The site on this target, a Clostridium protein containing a Rho termination factor N-terminal domain, is a largely helical surface where glutamates and lysines lie among alanines, leucines and an isoleucine. An antibody Fv has to cover the nonpolar patches while giving the charged groups partners to replace the water they lose. No experimental data stand behind the structures or outcomes here; both are predictions.

Target sequence: MYKLQKLNVIKIVDNENSKEKLILQGFEVIENTDGEAVKYNKLTVDKLKELAKEKGLENYSNMKKEELIAALKELDNAE

Starting Fv: VH: EVQLVESGAEVVKPGASVKMSCKASGYNITKYGMHWIKQTPGQGLEWIGAINFSNGKTSYTQKFKVKATLTSDKSSSTAYMQLSSLTSEDSAVYFCARIDIGMGGSMAYWGQGTSVTVSS VL: DIVMTQSPASLTVSLGQRATISCRASKSVISQGVSYLHWYQQRPGQPPKLLIYLASRLASGVPARFNGSGSGTDFTLNIHPVEEEDAATYYCQHSEERPYTFGSGTKLEIK

In silico complex, binder last:
């Protein structure tokens, strides 16, 4: 399953052909088959905060977008 | 309050090994890694590597992969670094440091440093 | 490894004037729109102290006369107005990928 975004429009598709059609129309993939974000910088602050909460980050509500992206990268790279 | 307290200065002979410690307090150590940095007048600051307290996983700058061994003990909240086969090039101040999440891998907290002098 | 090049190696600035320190990365330190470049101050006998993170953000308790700017490979630390307590060595550091690396440092003296 893929989630794609163009400006404020979000579409969800479950196959490669539909994903490729939307990309040709200017949409960008923001979540892949596993439901993980493909590119954090393309997500809204609200979505980034949602992901931070799911990963157990504290004090995320006061973070700016850059800080949220950095925190998620740090959590993804925690060994 | 976050505190990192390092072990005392060491004077050692070439070819020996030394093991230094960094005791962490004031936070949940399983949520953060411990980073180690070498400082010399000639080479400035060098990132040695980091260890994850929760699973013991390490990463190193290639130069230090054989020289340094990072370990940790969750029960004592202490990270350790052992340097082996010491030479005069290993004489330096060694810092432990911790990142703060959301600050991009910048090191917000530092120990006071452990001075190592390799002398024949 | 990403090489961090600082300039100048040292500078002397009159009290109240502007100090400008440059840091250049051998490879872009941007990932997903975020610049992973940080600045530290170190006084003799002390550990480094974080001043600026993510290129331009002030660390807690750091006065506003410290200003970080730049993106990608070229970054600047400005100190204005310079005060007596700013006499120290300044280092840039990137964290875009491991290993993290530091610049060679810039020694600031106040006259």
């Amino acid at each position: 399953m893929y989630k794609l975004q163009k400006l404020n429009v979000i579409k969800i598709v479950d196959n490669e052909n539909s994903k490729e059609k939307l990309i040709l129309q200017g949409f960008e993939v923001i979540e892949n088959t596993d439901g993980e974000a493909v590119k954090y910088n393309k997500l809204t602050v609200d979505k980034l905060k949602e992901l931070a909460k799911e990963k157990g980050l504290e004090n995320y509500s006061n973070m700016k977008k850059e800080e949220l992206i950095a925190a998620l990268k740090e959590l993804d790279n925690a060994e | 309050e976050v505190q990192l307290v390092e072990s005392g200065a060491e004077v050692v002979k070439p070819g020996a090994s030394v093991k230094m410690s960094c005791k962490a307090s004031g936070y949940n150590i399983t949520k953060y890694g411990m980073h180690w940095i070498k400082q010399t007048p000639g080479q400035g600051l060098e990132w040695i590597g980091a260890i994850n307290f929760s699973n013991g996983k390490t990463s190193y700058t290639q130069k230090f992969k054989v020289k340094a061994t990072l370990t940790s003990d969750k029960s004592s909240s202490t990270a350790y670094m052992q340097l082996s086969s010491l030479t005069s090039e290993d004489s330096a101040v060694y810092f432990c440091a911790r990142i703060d999440i959301g600050m991009g891998g910048s090191m917000a907290y530092w120990g006071q440093g452990t001075s190592v002098t390799v002398s024949s | 490894d990403i090489v961090m090049t600082q300039s100048p190696a040292s500078l002397t600035v009159s009290l109240g004037q502007r100090a400008t320190i440059s840091c250049r990365a051998s490879k872009s330190v941007i990932s997903q729109g975020v610049s992973y470049l940080h600045w530290y101050q170190q006084r003799p006998g002390q550990p480094p102290k974080l001043l600026i993170y993510l290129a331009s953000r002030l660390a807690s308790g750091v006065p506003a006369r410290f200003n970080g700017s730049g993106s990608g490979t070229d970054f600047t630390l400005n100190i204005h107005p310079v005060e007596e307590e700013d006499a120290a060595t300044y280092y840039c550091q990137h964290s875009e990928e491991r290993p993290y690396t530091f610049g060679s440092g810039t020694k600031l003296e106040i006259k």

Numbering is sequential along each chain, and binder residues are labelled heavy or light. At the start, CDR-H3 hydrogen-bonds to target E74 through the backbone of heavy G102, G104 and G105, while heavy I101 rests on target L57 and A71. The light chain lies along the target helix from E66 to K73 and also reaches K39, Y40 and N41. Each variant is built on and compared with the baseline, the best design so far.

Under heavy G105A + light S31D, the interface is predicted to become stronger. In CDR-L1, light S31 only grazes target K73, whereas aspartate forms a salt bridge with it. Heavy A105 keeps the backbone bond to target E74, and light R57 loses a salt bridge to target E67. The new charge pair is a plausible cause, though neither substitution is tested alone. Both enter the baseline.

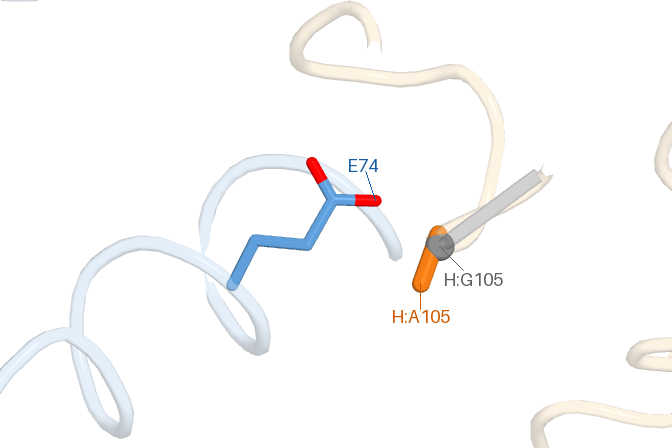
Heavy G105A beside target E74, with the old side chain gray, the new one orange and target residues blue, as in all close-ups. Throughout, dashed lines are the polar contacts of just the one model drawn; a bond that most other predictions lack is treated as absent in the text.

If heavy G102S + heavy G104Y is applied, predicted binding drops sharply. Both glycines offer their backbone to target E74, and the variant has no reliable docked structure. Glycine permits tight turns and close approach, which side chains may obstruct here.

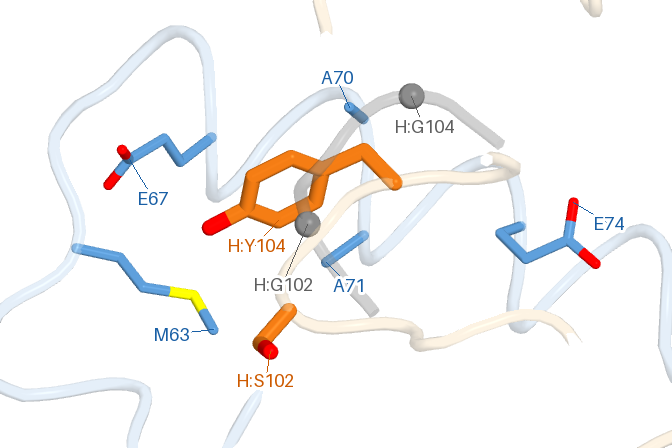
Heavy G102S + heavy G104Y with target M63, E67, A70, A71 and E74.

Light Y36K greatly weakens modelled binding. The CDR-L1 tyrosine lies against target A70 and K73; with lysine, the complex cannot be placed with confidence. Trading a broad ring for a positive charge near target K73 probably costs packing and adds repulsion.

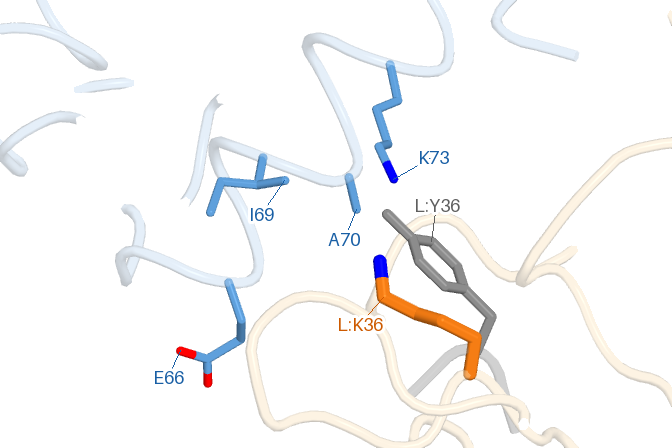
Light Y36K among target E66, I69, A70 and K73.

For this binder, light Y36A + light R57D is expected to hinder binding severely. Alanine removes the same ring. In CDR-L2, light R57 leans on target K64 and E67 and, in this baseline, pairs with target E66, so aspartate would face two acids. No dependable geometry emerges, and either substitution could be responsible.

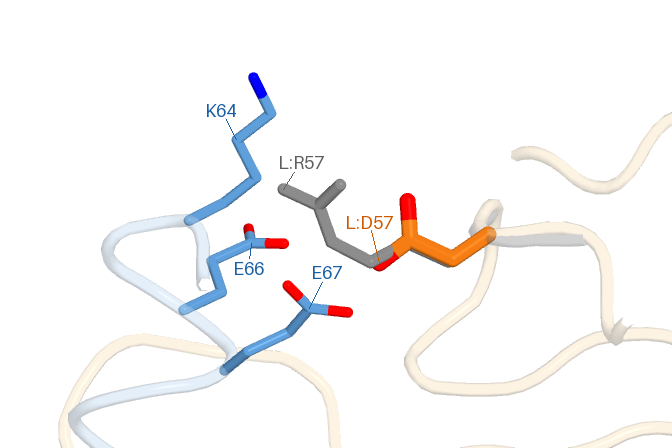
Light R57D laid onto the earlier design's pose, near target K64, E66 and E67.

With heavy G104P + light D31Y in place, computed binding is far weaker than for the baseline. Proline touches target E67, A70 and A71, but it has no amide hydrogen to donate, and the backbone bonds from heavy 104 and G102 to target E74 disappear. Light Y31 merely rests against target K73, where aspartate makes a salt bridge. The added packing apparently cannot repay these polar losses.

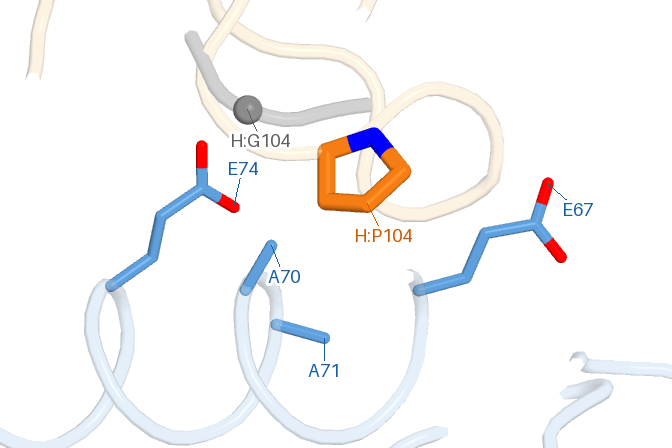
Heavy G104P with target E67, A70, A71 and E74.

Under heavy G104R + light V34R, the predicted interface becomes much weaker. Long cations replace a glycine bonded to target E74 and a CDR-L1 valine seated on target E66 and I69. Although acids lie nearby, the model finds no convincing arrangement, so the new contacts are unknown.

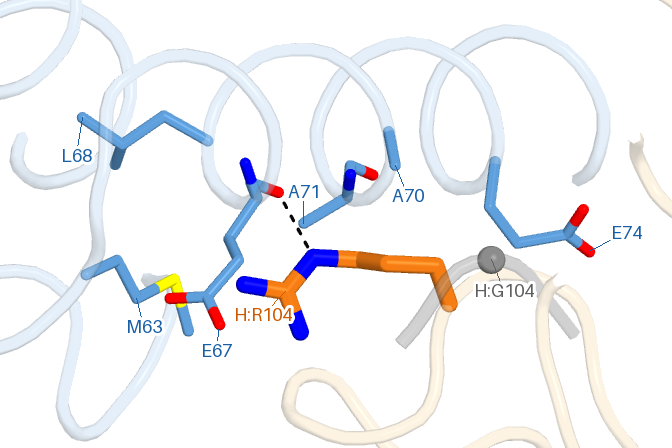
Heavy G104R with target M63, E67, A70, A71 and E74.

If light V34R is applied alone, predicted binding again falls steeply, with no trustworthy pose. This substitution is thus damaging by itself. The spot against target E66 and I69 seems to suit a compact nonpolar group better than a bulky countercharge.

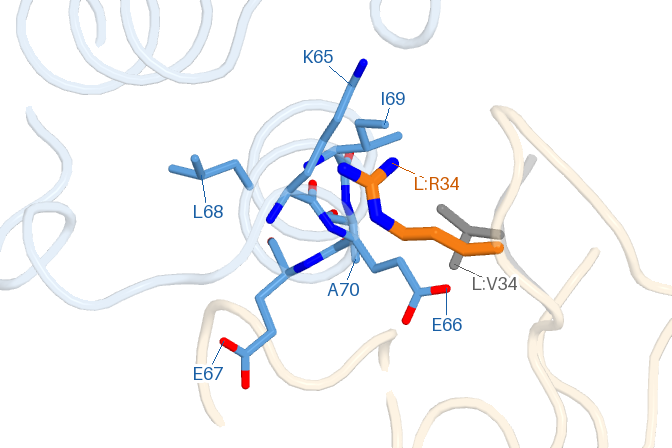
Light V34R superposed on the earlier design's pose, beside target residues K65 to A70.

Heavy G104H weakens computed binding by a wide margin. Histidine hydrogen-bonds to target A70 and E74 and presses against them and K73. Yet heavy G102 and A105 lose their backbone bonds to target E74, and light Y53 stops packing against target E67. The ring appears to make its own contacts at the expense of the loop's shared grip.

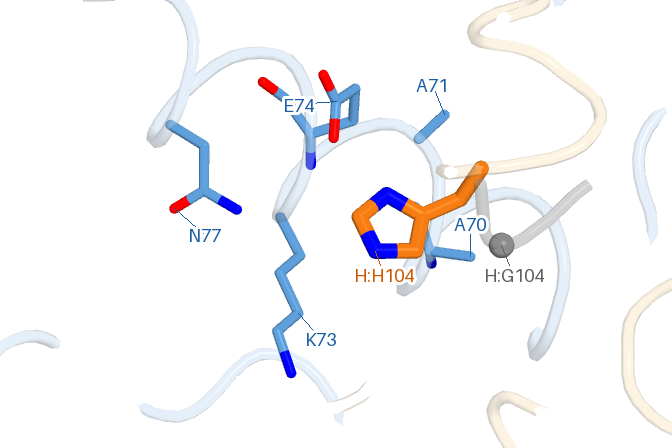
Heavy G104H with target A70, A71, K73, E74 and N77.

For this binder, light D31K is predicted to hinder binding badly. The aspartate that pairs with target K73 becomes a like charge, and the docking turns uncertain. This supports the inference that the salt bridge matters.

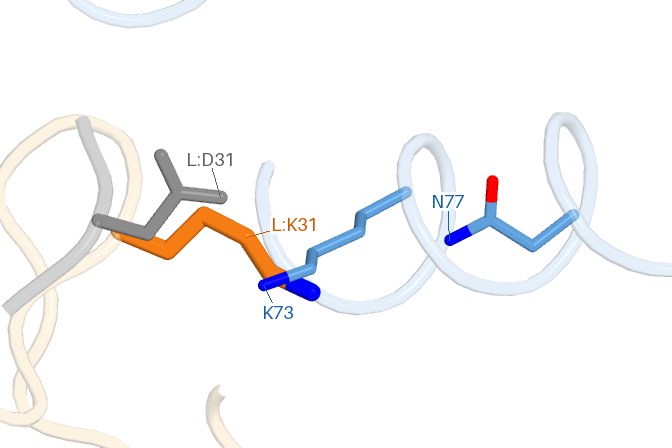
Light D31K laid onto the earlier design's pose, near target K73 and N77.

With heavy M103D + light Q32Y in place, modelled binding is far below the baseline. Heavy M103 only brushes target E74, but aspartate would bring negative charge close to it. Light Q32 fits against target K39, Y40 and N41 and hydrogen-bonds to the backbone of the latter two, which tyrosine is unlikely to reproduce. No reliable structure results, and the two effects cannot be separated.

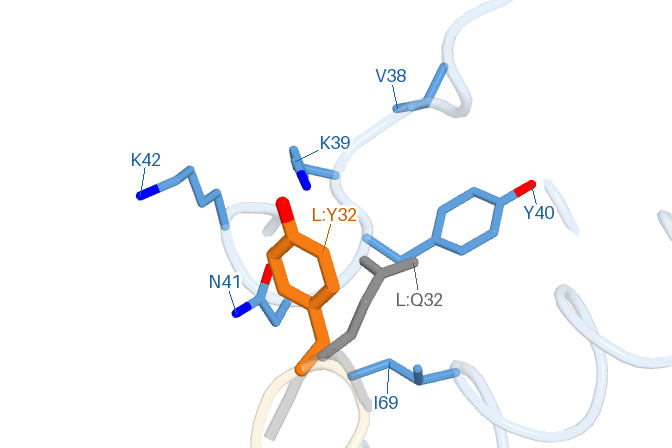
Light Q32Y superposed on the earlier design's pose, with target V38 to K42 and I69.

Under heavy G102K, the interface is expected to become weaker. Lysine reaches target M63, and heavy I99 and I101 gain packing, but heavy 102, G104 and A105 all lose their backbone bonds to target E74. A single side chain seems to rearrange the loop.

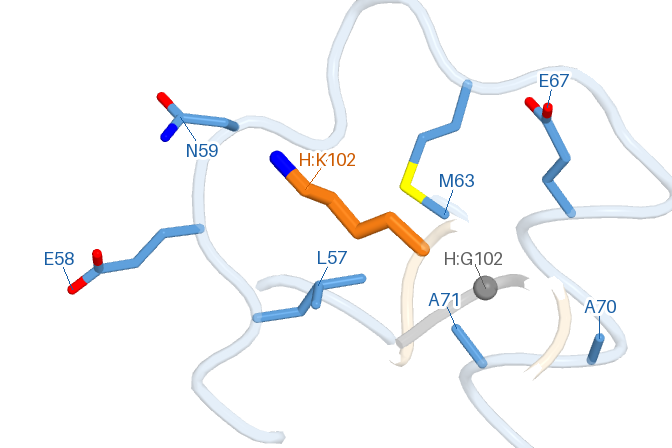
Heavy G102K with target L57, M63, E67 and A71.

If heavy G102L is applied, predicted binding goes down. Leucine finds nonpolar partners in target L57 and M63, yet the same backbone bonds vanish. Since a charged and a hydrophobic residue fare alike, losing glycine is the likely problem.

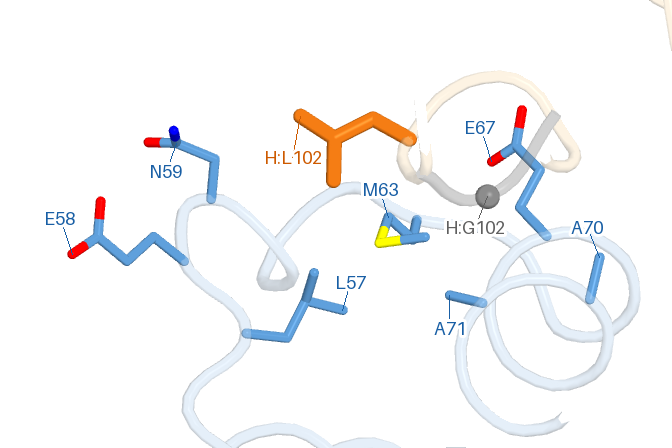
Heavy G102L with target L57, M63, E67 and A71.

Heavy I101Y strengthens modelled binding. Isoleucine contacts target L57 and A71; tyrosine keeps L57 and exchanges A71 for E74 and L75. This position already faces the target with a side chain, so a broad ring can presumably cover more surface without disturbing the turn. The substitution joins the baseline.

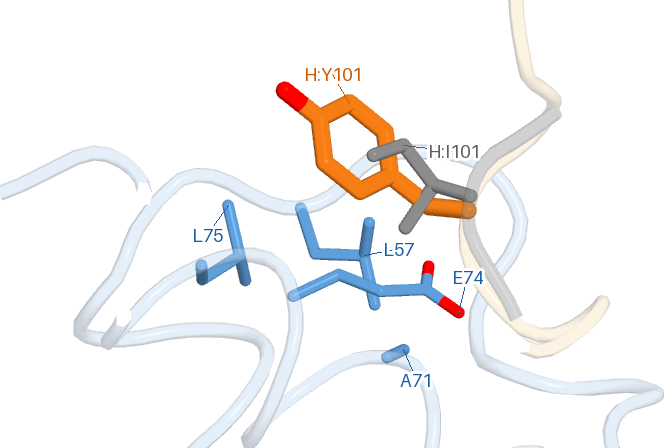
Heavy I101Y with target L57, A71, E74 and L75.

For this binder, heavy G102Y hinders predicted binding. The ring lies on target L57, N59 and M63 and hydrogen-bonds to the backbone of E58, while heavy K31 gains a salt bridge to that glutamate. However, heavy 102 again gives up its backbone bond to target E74, and light Q32 loses packing against target Y40. The new contacts seem worth less than what glycine provides.

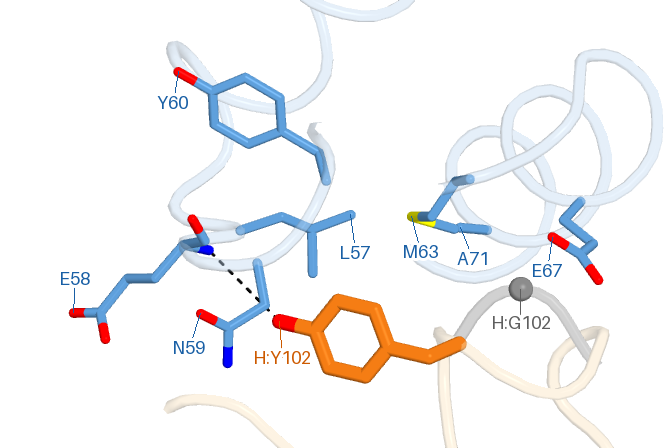
Heavy G102Y with target L57, E58, N59 and M63.

With light Y100F in place, computed binding is about the same as for the baseline. Neither ring at this CDR-L3 position touches the target consistently, which fits the negligible effect of removing the hydroxyl. The baseline keeps tyrosine.

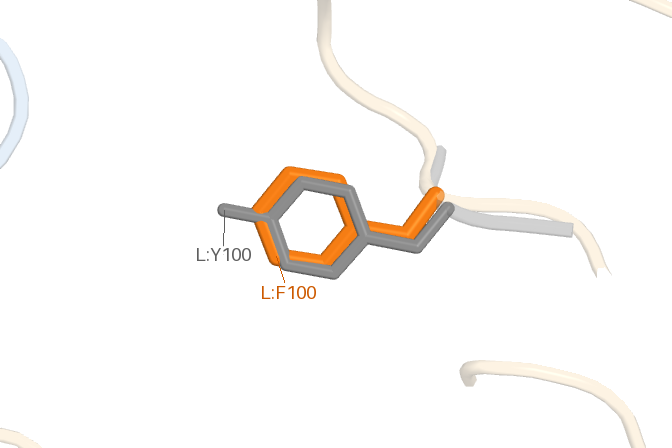
Light Y100F, with no target residue close enough to draw.

Under heavy D100E, the interface is predicted to become stronger. Both acids only skim target E74, so their own contacts do not explain the gain. Elsewhere, target E79 acquires a backbone-to-backbone hydrogen bond with heavy G33, a hydrogen bond with heavy H35 and packing from heavy I99, while light E96 loses a salt bridge to target K73. The extra methylene may act indirectly by adjusting CDR-H3. The substitution is carried forward.

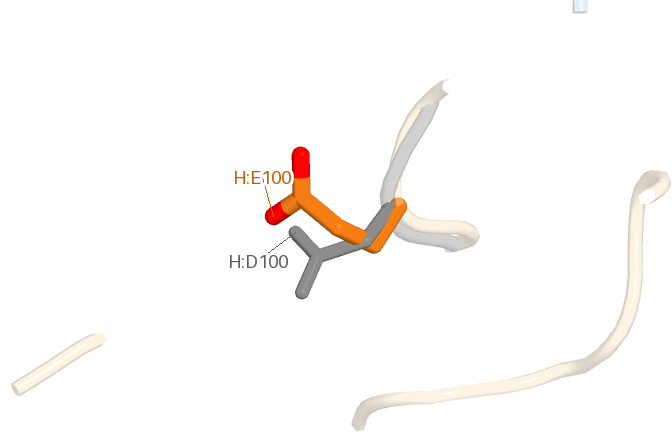
Heavy D100E, with no target residue within drawing range.

If heavy Y32L + light E96R is applied, predicted binding goes down. Leucine loses the tyrosine's faint contact with target E79. Light R96 keeps the backbone bond to target K73 but sets a positive charge beside it. Heavy N52 gains a bond to the backbone of target A78, while heavy A105 loses packing on target E79. Repulsion is a reasonable suspect, though neither substitution is isolated.

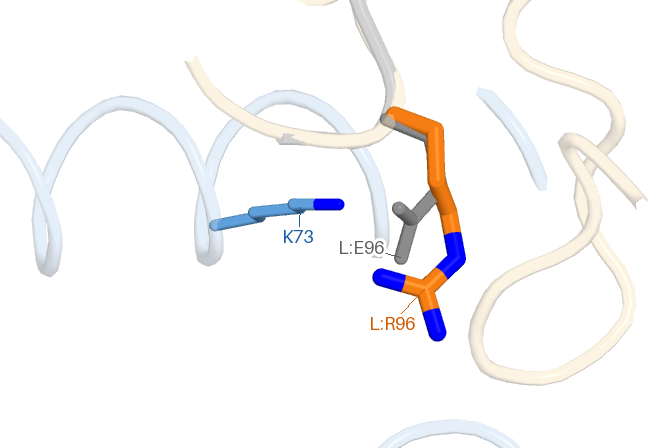
Light E96R beside target K73.

The best design overall carries heavy D100E + heavy I101Y + heavy G105A + light S31D. It is predicted to bind far better than the start, and its interface is modelled with confidence.

Final Fv: VH: EVQLVESGAEVVKPGASVKMSCKASGYNITKYGMHWIKQTPGQGLEWIGAINFSNGKTSYTQKFKVKATLTSDKSSSTAYMQLSSLTSEDSAVYFCARIEYGMGASMAYWGQGTSVTVSS VL: DIVMTQSPASLTVSLGQRATISCRASKSVIDQGVSYLHWYQQRPGQPPKLLIYLASRLASGVPARFNGSGSGTDFTLNIHPVEEEDAATYYCQHSEERPYTFGSGTKLEIK

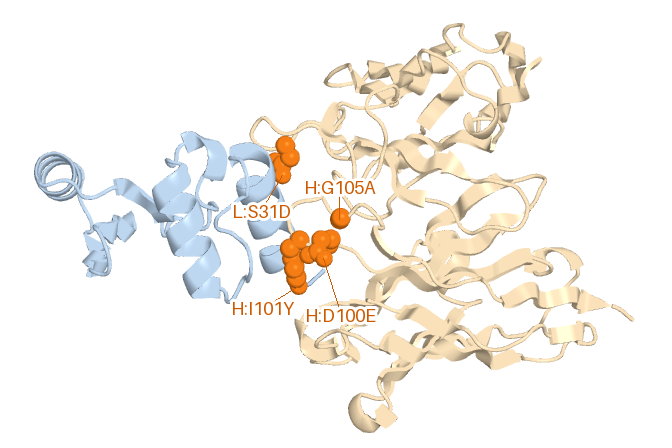
The final complex, with the target pale blue, the binder pale orange and side chains that differ from the start as orange spheres.

The predictions favor a CDR-H3 that holds target E74 with the backbone of heavy 102 to 105. Heavy 102 and 104 are best left as glycine, since every variant replacing either fares worse, even when it adds contacts. Alanine fits at heavy 105, and aromatic bulk belongs at heavy 101, against target L57 and L75. Glutamate is favored at heavy 100, apparently by helping other residues engage target E79. In the final model these include heavy G33 and H35, light R98 and light Y100, so that tyrosine's hydroxyl may no longer be dispensable.

On the light chain, the predictions favor an acid at light 31 for target K73, a compact nonpolar residue at light 34 and an aromatic ring at light 36. Light Q32, bonded to target backbone, and light R57, paired with target E66, look worth keeping, though both are changed only in paired substitutions. The things to avoid are positive charge near target K73, arginine against target I69, and any side chain that gains packing by giving up backbone hydrogen bonds to target E74.